The target was a bacterial DUF2007 domain-containing protein: MKRIFTGPSLEAKRLCAELMEIGIRPVERSDHNSSVMGGFTASIPDQVMLFITEEQFEKAAPIINAFMQEQQG

The starting binder was an antibody Fv: VH: EVQLVQSGAEVKKPGASVKVSCEASGYTFTDHDMNWVRQATGQGPEWMGWMDPATGDTGYAQKFQGRVTLTGDTSISTAYMELSSLRSEDTAVYYCAREYNLGNFLIGNGFDLWGRGTLVTVSS VL: DIVMTQSPSILSASVGDRVTITCRASQTISNFLAWYQQKPAEAPKLLIYKVSNLHSGVPSRFSGSGSGTEFTLTISSLQPDDFGIYYCQQHGLSPSNFGQGTKVEIK

Predicted complex (target, then binder):
């Protein structure tokens, strides 16, 4: 799994929505600590990591790049 | 100062393995993917693979699949590249390279920080 | 695997010249394309990311453009410090690949 994003959950949700339009559902993880508690969004800063497979990267790359340009203005 | 410090040059015989270390300082080791790139004399760089220090996840170039292992130790902010079954054509400078993060985005931005390289010489 | 082919292989130019280096991909790639400068006995240095964005500290005489299969690096007015080897790299498809390089020599 390739990590593509680390940041606020609102931005992560928007990126997920863009990728889901082309059939890609990113995996969400809290950090490198993979406890069951961590898997239930135990974090209190609002930070999430998003992952896709390497096989998905070719299809996802244009969407990710377009999303990055919109967020940077 | 932000830097990557690599282990020293190595001389190996064919069939041996080599493990090169890359210690990160001045930034949060787990925030960036670590990449490994080699460069033989007079040739362009050759990407070997990536490792995510936060998760331990890796991806390898097909050419090196089965011979390369990328790992990290977050307690000492150090990445490692191990290449097995060495041959003379593996003689090259091996670099660790950090992927540039653009805000919250961790991919597609190129490599903004490189180690100085580790010469690995494989001689028969 | 994607092949990134640079042209020319060697470029000799005078200080003040406009220099253009081309990178061609063997198939259409996304705009995840970077340019690097490498001086003798040094690691590559990032110049441009995502086709056209200058990395911090890179002089404004460097610019990048392109899409699809053809991308260019332009140096608007070549300076003595610009000699070295230039590489493109794509990140849009696995594996990530570099071009074979363009050596820029100052006359």

The site combined a strand, Lys2 to Gly7, with a helical surface bearing Phe57, Ala61, Ile64, Asn65 and Met68. CDR-H3 lay along the strand, while the light chain faced the helical surface. Binder residues are marked HC (heavy chain) or LC (light chain) and numbered sequentially along each chain; unmarked residues are the target's. All structures and outcomes were computed, with a predicted interface score standing in for any assay.

The first candidate changed LC Ser30, which grazed Ala61, to Arg, and LC Phe32, which rested against Phe57, Ala61, Ile64, Asn65 and Met68, to Arg. Predicted affinity fell. No reliable pose emerged, but two new charges probably suited this largely nonpolar patch poorly.

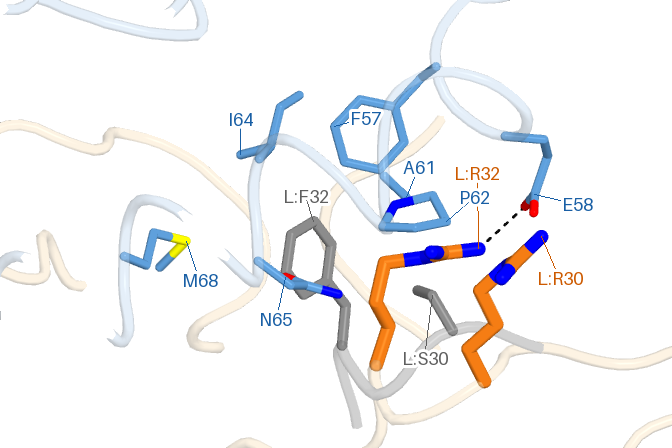
LC Phe32 to Arg and LC Ser30 to Arg, with old side chains gray, new ones orange, and target residues including Phe57, Ala61 and Met68 blue. Only one of the repeated predictions is pictured each time, with dashes for its possible hydrogen bonds; only those that persist from model to model count as bonds in the text.

HC Leu106 to Tyr was paired with LC Lys50 to Tyr. The leucine had lain along Arg3 to Thr6, and the lysine against Met68. Predicted binding was unchanged. LC Tyr50 met Asn65 instead, while HC Tyr106 kept the strand contacts, including a main-chain hydrogen bond to Ile4 that presumably needed no particular side chain.

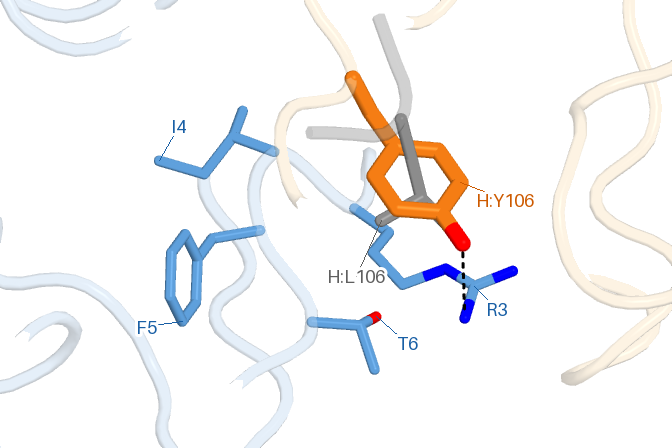
HC Leu106 to Tyr, beside target Arg3, Ile4, Phe5 and Thr6.

In CDR-H2, HC Ala54 to Val and HC Asp57 to Glu altered residues that only brushed the target, the former at Arg3 and the latter at Met1 and Phe51. Predicted affinity held level. The valine contacted Arg3 and Met49, and the glutamate hydrogen-bonded to the Met1 backbone, but these peripheral additions apparently mattered little.

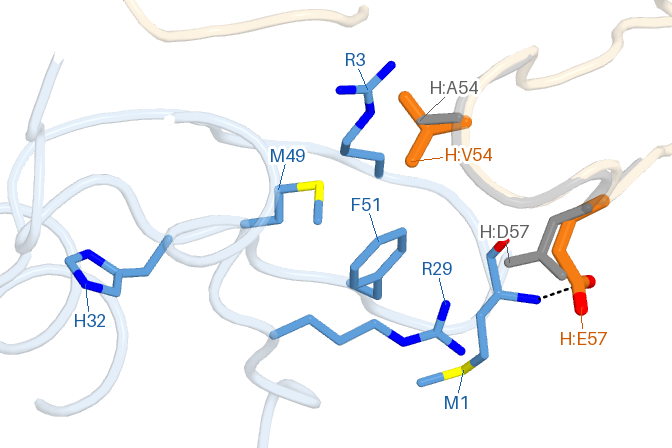
HC Ala54 to Val and HC Asp57 to Glu, near target Met1, Arg3, Met49 and Phe51.

HC Phe105, nestled among Phe5, Phe67, Met68 and Gln71, was changed to Asp, and LC Lys50, on Met68, again to Tyr. The predicted loss was large, and the complex could not be placed confidently. Since the tyrosine had been tolerated earlier, the likelier cause was a carboxylate replacing a ring in hydrophobic surroundings.

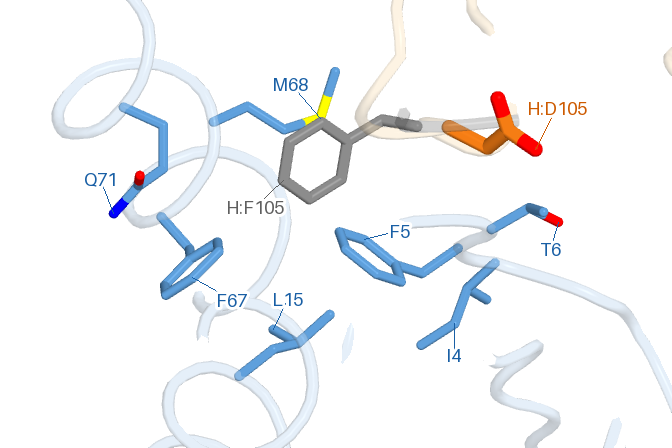
HC Phe105 to Asp, laid onto the parent pose among target Phe5, Phe67, Met68 and Gln71.

Another candidate combined LC Asn31 to His, at the fringe of Asn65, with LC Lys50 to Gln, on Met68. Predicted binding stayed about the same. The histidine found no steady partner, the glutamine merely skimmed Asn65, Met68 and Gln69, and HC Leu106 lost Thr6. The lysine's packing therefore seemed dispensable.

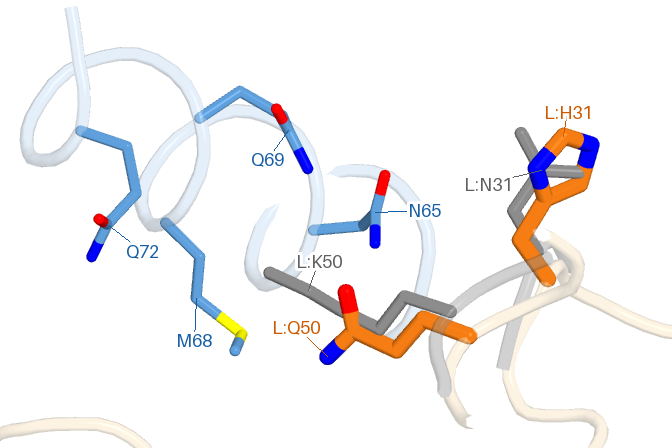
LC Lys50 to Gln and LC Asn31 to His, near target Asn65, Met68 and Gln69.

HC Leu102, which touched Met68 and Gln72, was changed to Tyr, as was LC Lys50 on Met68. The candidate was equivalent by the score. HC Tyr102 met Gln71 and hydrogen-bonded to the Gln72 backbone, while LC Tyr50 bonded to Asn65 and touched Gln69. Such bonds may only have repaid the cost of displacing water.

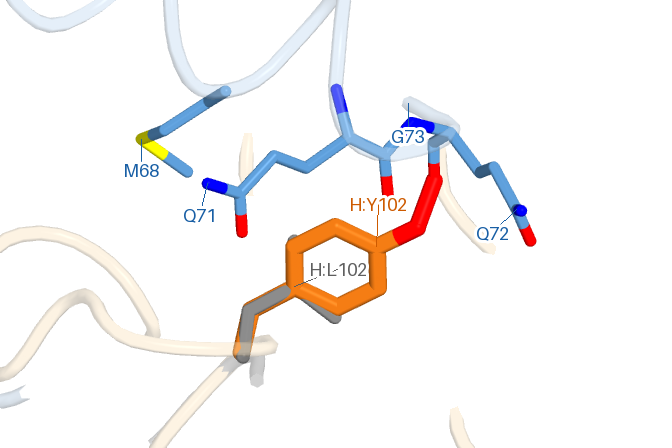
HC Leu102 to Tyr, beside target Met68, Gln71 and Gln72.

HC Ile107 to Arg came with LC Ser94 to Phe. The isoleucine had sat against Lys2, Ile4 and Phe57, whereas the serine scarcely reached Glu54. Predicted affinity fell sharply, leaving no dependable pose. Arginine plausibly fitted badly between hydrophobic residues and a lysine, although the phenylalanine may have contributed.

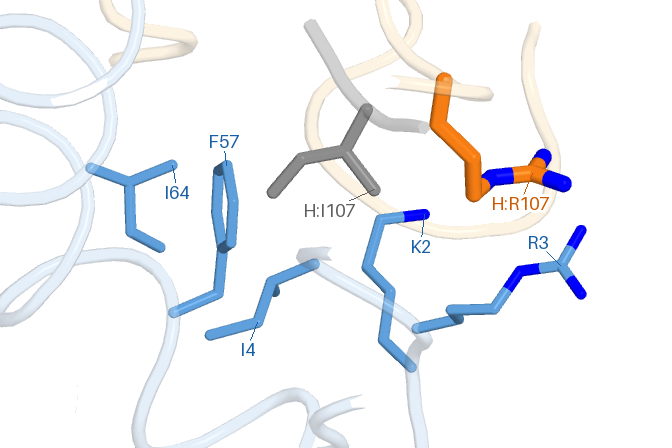
HC Ile107 to Arg, among target Lys2, Ile4 and Phe57.

HC Ala54 to Gly, HC Gly108 to Ser and LC Leu93 to Ile were tried together. The alanine had grazed Arg3, the glycine had no steady contact, and the leucine leaned on Glu58. Predicted binding was greatly reduced, with no trustworthy structure. The contacts did not explain this; adding one glycine and removing another may have disturbed loop conformations.

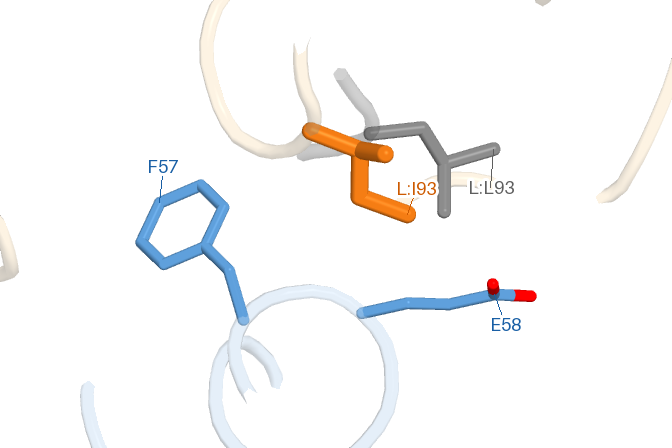
LC Leu93 to Ile, laid onto the parent pose beside target Phe57 and Glu58.

HC Asp52, salt-bridged to Arg3, was changed to Glu, and LC Lys50, on Met68, to Gly. A large predicted loss followed, and the pose was uncertain. Glutamate kept the charge but may have been too long for the bridge, or glycine may have loosened CDR-L2.

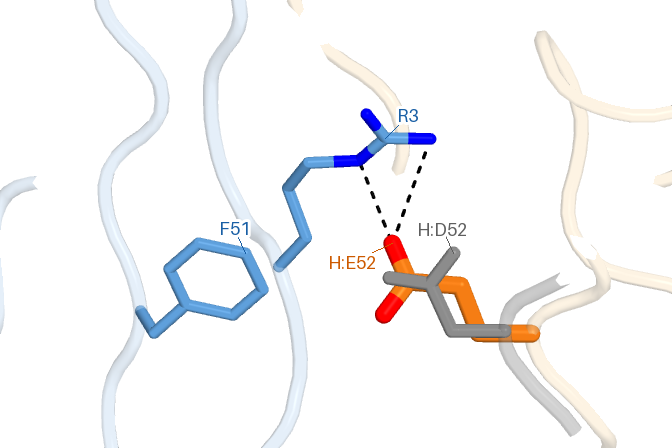
HC Asp52 to Glu, near target Arg3 and Phe51.

The next candidate carried HC Asp33 to Met, HC Asp57 to Lys and HC Leu102 to Ala. The old residues had, respectively, formed a salt bridge with Lys2, brushed Met1 and Phe51, and touched Met68 and Gln72. It was inferior by the score and gave no reliable pose. Lost charge pairing and lost packing were both plausible causes.

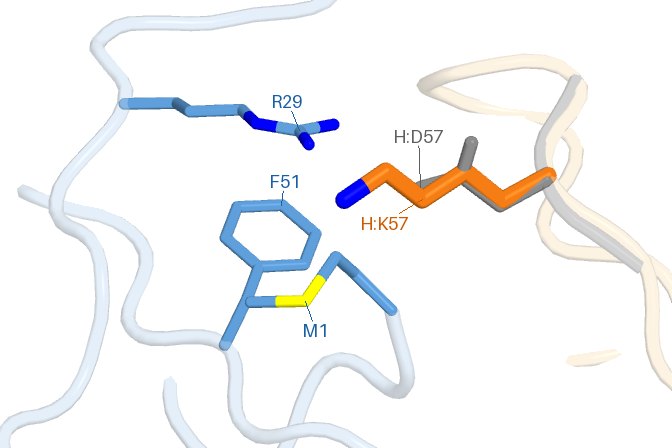
HC Asp57 to Lys, laid onto the parent pose near target Met1, Arg29 and Phe51.

HC Asn104 to Leu was combined with LC Leu93 to Tyr. The asparagine had followed Phe5 to Gly7, hydrogen-bonding to Glu11 and, backbone to backbone, to Thr6; the leucine had touched Glu58. Predicted binding was reduced. No convincing pose remained, but leucine could not have offered a side-chain hydrogen bond, and the tyrosine may have crowded its neighbors.

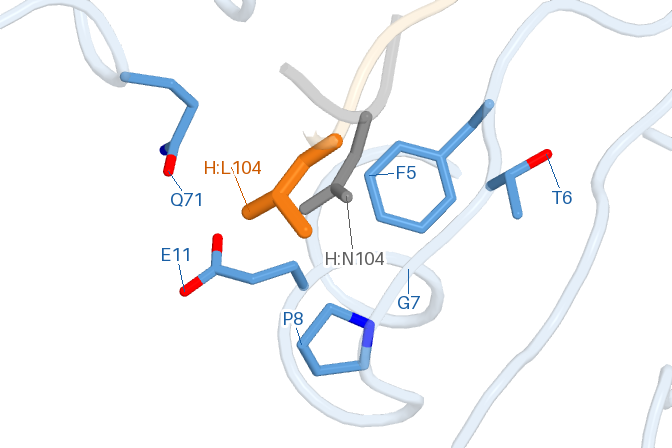
HC Asn104 to Leu, beside target Phe5, Thr6, Gly7 and Glu11.

HC Trp50, which covered Met1, Lys2 and Glu54 and hydrogen-bonded to that glutamate, was changed to Glu. HC Asn109, just within reach of Met68, became Tyr. The pair was expected to reduce affinity, and the geometry was unresolved. Exchanging a broad ring for a negative charge near Glu54 was one likely liability.

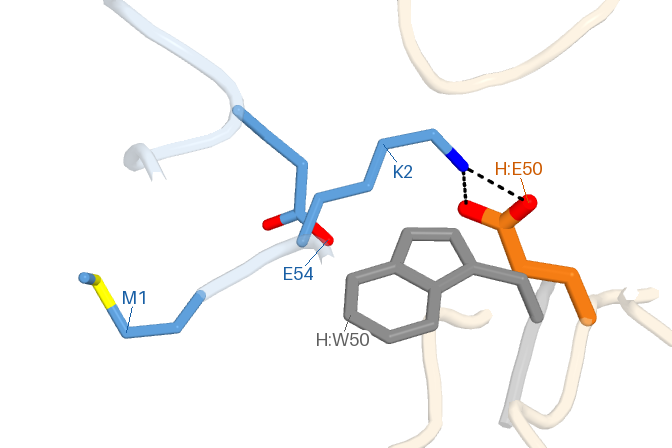
HC Trp50 to Glu, against target Met1, Lys2 and Glu54.

HC Thr55 to Tyr, HC Ile107 to Phe and LC Asn31 to Phe came next. The threonine had touched Phe51, the isoleucine Lys2, Ile4 and Phe57, and the asparagine, faintly, Asn65. Predicted binding was unchanged. HC Tyr55 added Arg29 and Met49, HC Phe107 added Ile64, and LC Phe31 settled on Asn65. Losses elsewhere perhaps offset these: HC Leu102 left Gln72, HC Leu106 left Thr6, and LC Phe32 left Phe57.

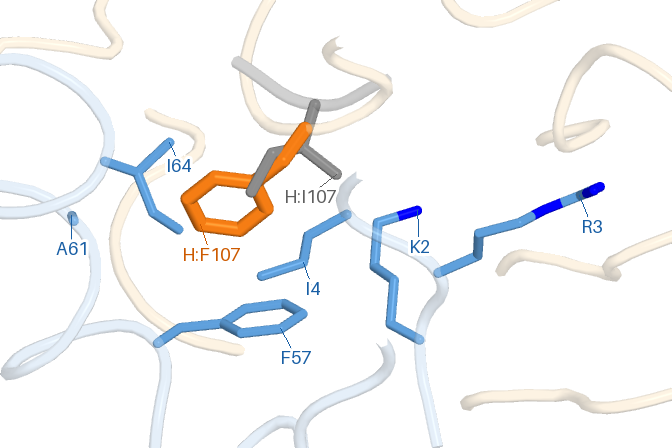
HC Ile107 to Phe, among target Lys2, Ile4, Phe57 and Ile64.

LC Phe32, on the helical patch from Phe57 to Met68, was changed to Trp, and LC Leu93, on Glu58, to Ile. Predicted affinity rose, and this candidate became the parent sequence. The tryptophan retained Phe57, Ala61 and Ile64 and hydrogen-bonded to Asn65, though it left Met68; the isoleucine kept Glu58, and HC Leu106 lost Thr6. An indole, with its broad face and NH donor, may have suited this polar-edged patch, but neither replacement was tested alone.

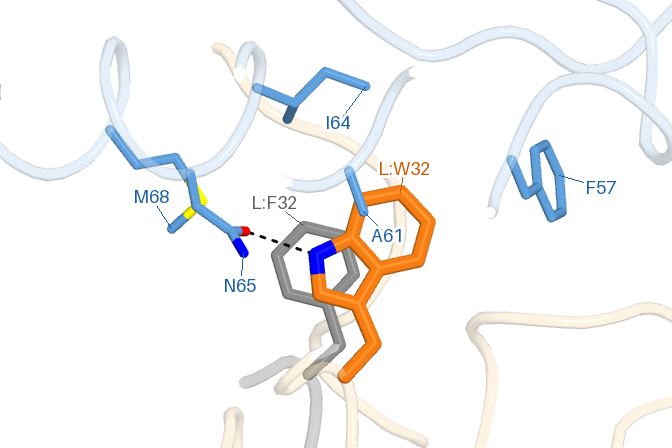
LC Phe32 to Trp, against target Phe57, Ala61, Ile64, Asn65 and Met68.

On that background, HC Asn104 to Arg was joined by LC Gly92 to Asn. The asparagine had lain along Phe5 to Gly7, and the glycine had skimmed Phe57 and Glu58. The candidate was far inferior by the score and lacked a credible pose. Arginine may have been too bulky beside the strand, though the light-chain replacement could also have contributed.

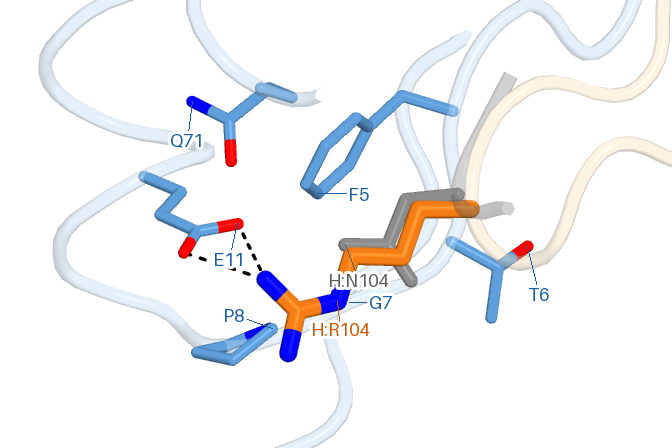
HC Asn104 to Arg, beside target Phe5, Thr6, Gly7 and Glu11.

HC Asp52, the partner of Arg3, was changed to Pro, and LC Asn31, lightly touching Asn65, to Arg. Predicted affinity fell steeply, with no secure placement. Proline could not form the salt bridge and may have distorted CDR-H2, although the arginine's share was unknown.

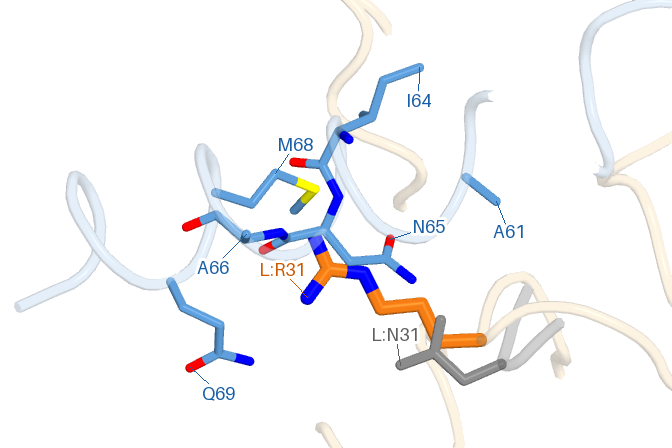
LC Asn31 to Arg, laid onto the parent pose near target Asn65, Met68 and Gln69.

A further candidate combined HC His32 to Tyr, HC Leu106 to Thr and LC Gly92 to Tyr. The histidine had grazed Arg3, the leucine had lain along Arg3 to Phe5, and the glycine had brushed Phe57 and Glu58. Predicted binding was improved, and all three entered the parent sequence. HC Thr106 kept the main-chain bond to Ile4 and added hydrogen bonds to the backbone of Arg3 and Phe5. LC Tyr92 pressed against Glu58 and Ala61, while HC Tyr32 remained marginal. LC Trp32 traded its Ile64 contact and Asn65 hydrogen bond for packing against Asn65 and Met68, and LC Lys50 left Met68. The gain plausibly came from a hydroxyl satisfying the strand's backbone, a ring covering more helix, or both.

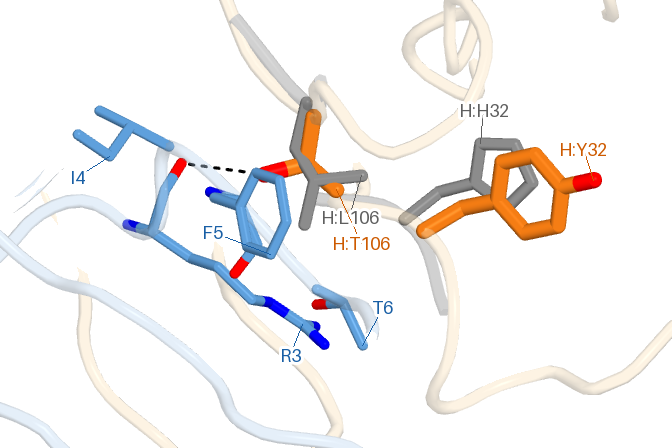
HC Leu106 to Thr and HC His32 to Tyr, beside target Arg3, Ile4, Phe5 and Thr6.

HC Tyr32 to His, a reversion, was paired with HC Asn109 to Leu; the old residues had only glancing contact with Arg3 and Met68, respectively. The result was a predicted gain, and both replacements were kept. The histidine still only grazed Arg3, whereas the leucine packed against Met68, suggesting that the methionine favored a nonpolar neighbor, though the two effects were not separated.

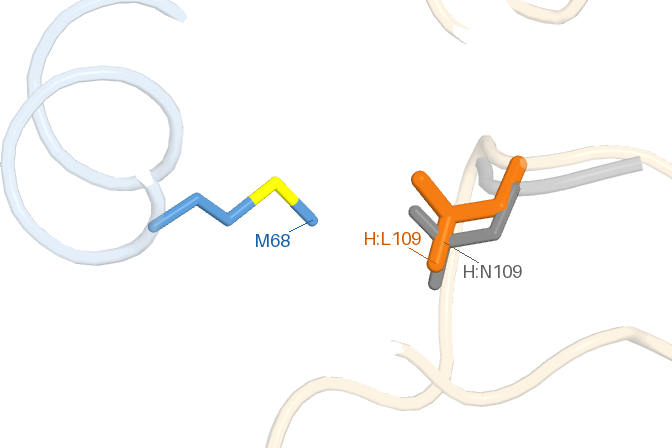
HC Asn109 to Leu, beside target Met68.

That candidate was the best overall, far superior to the start by the score and with a confidently predicted interface. It carried HC Leu106 to Thr, HC Asn109 to Leu, LC Phe32 to Trp, LC Gly92 to Tyr and LC Leu93 to Ile.

Its sequence was: VH: EVQLVQSGAEVKKPGASVKVSCEASGYTFTDHDMNWVRQATGQGPEWMGWMDPATGDTGYAQKFQGRVTLTGDTSISTAYMELSSLRSEDTAVYYCAREYNLGNFTIGLGFDLWGRGTLVTVSS VL: DIVMTQSPSILSASVGDRVTITCRASQTISNWLAWYQQKPAEAPKLLIYKVSNLHSGVPSRFSGSGSGTEFTLTISSLQPDDFGIYYCQQHYISPSNFGQGTKVEIK

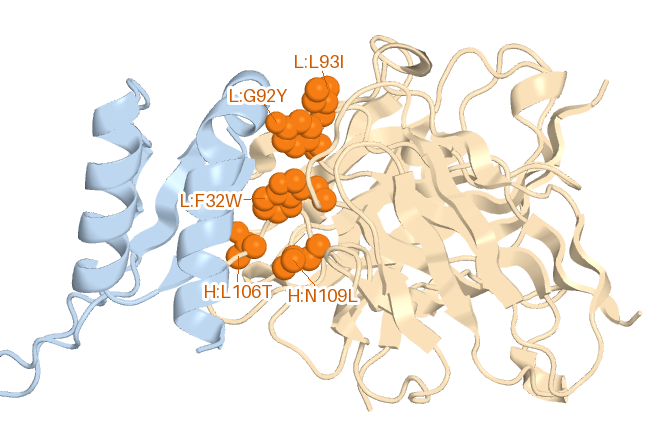
The final complex, with the target pale blue, the binder pale orange, and side chains differing from the start as orange spheres.

Along the target's strand, the predictions favored compact polar residues: HC Asn104 and HC Thr106 for hydrogen bonds, and HC Asp33 and HC Asp52 opposite Lys2 and Arg3. Around them they favored aromatic or aliphatic packing, with HC Trp50 over the N-terminus, HC Phe105 between strand and helix, and Ile or Phe at HC position 107. The helical surface was best served by LC Trp32, LC Tyr92 and HC Leu109.

Because replacements came in groups, these individual preferences remained inferences. The predictions disfavored candidates that put charges at the main hydrophobic positions, replaced the salt-bridging aspartates or HC Asn104, or introduced glycine into CDR-H2 or CDR-L2. Extra contacts at the rim, from HC positions 54, 55, 57 and 102 or LC position 50, brought no evident predicted benefit.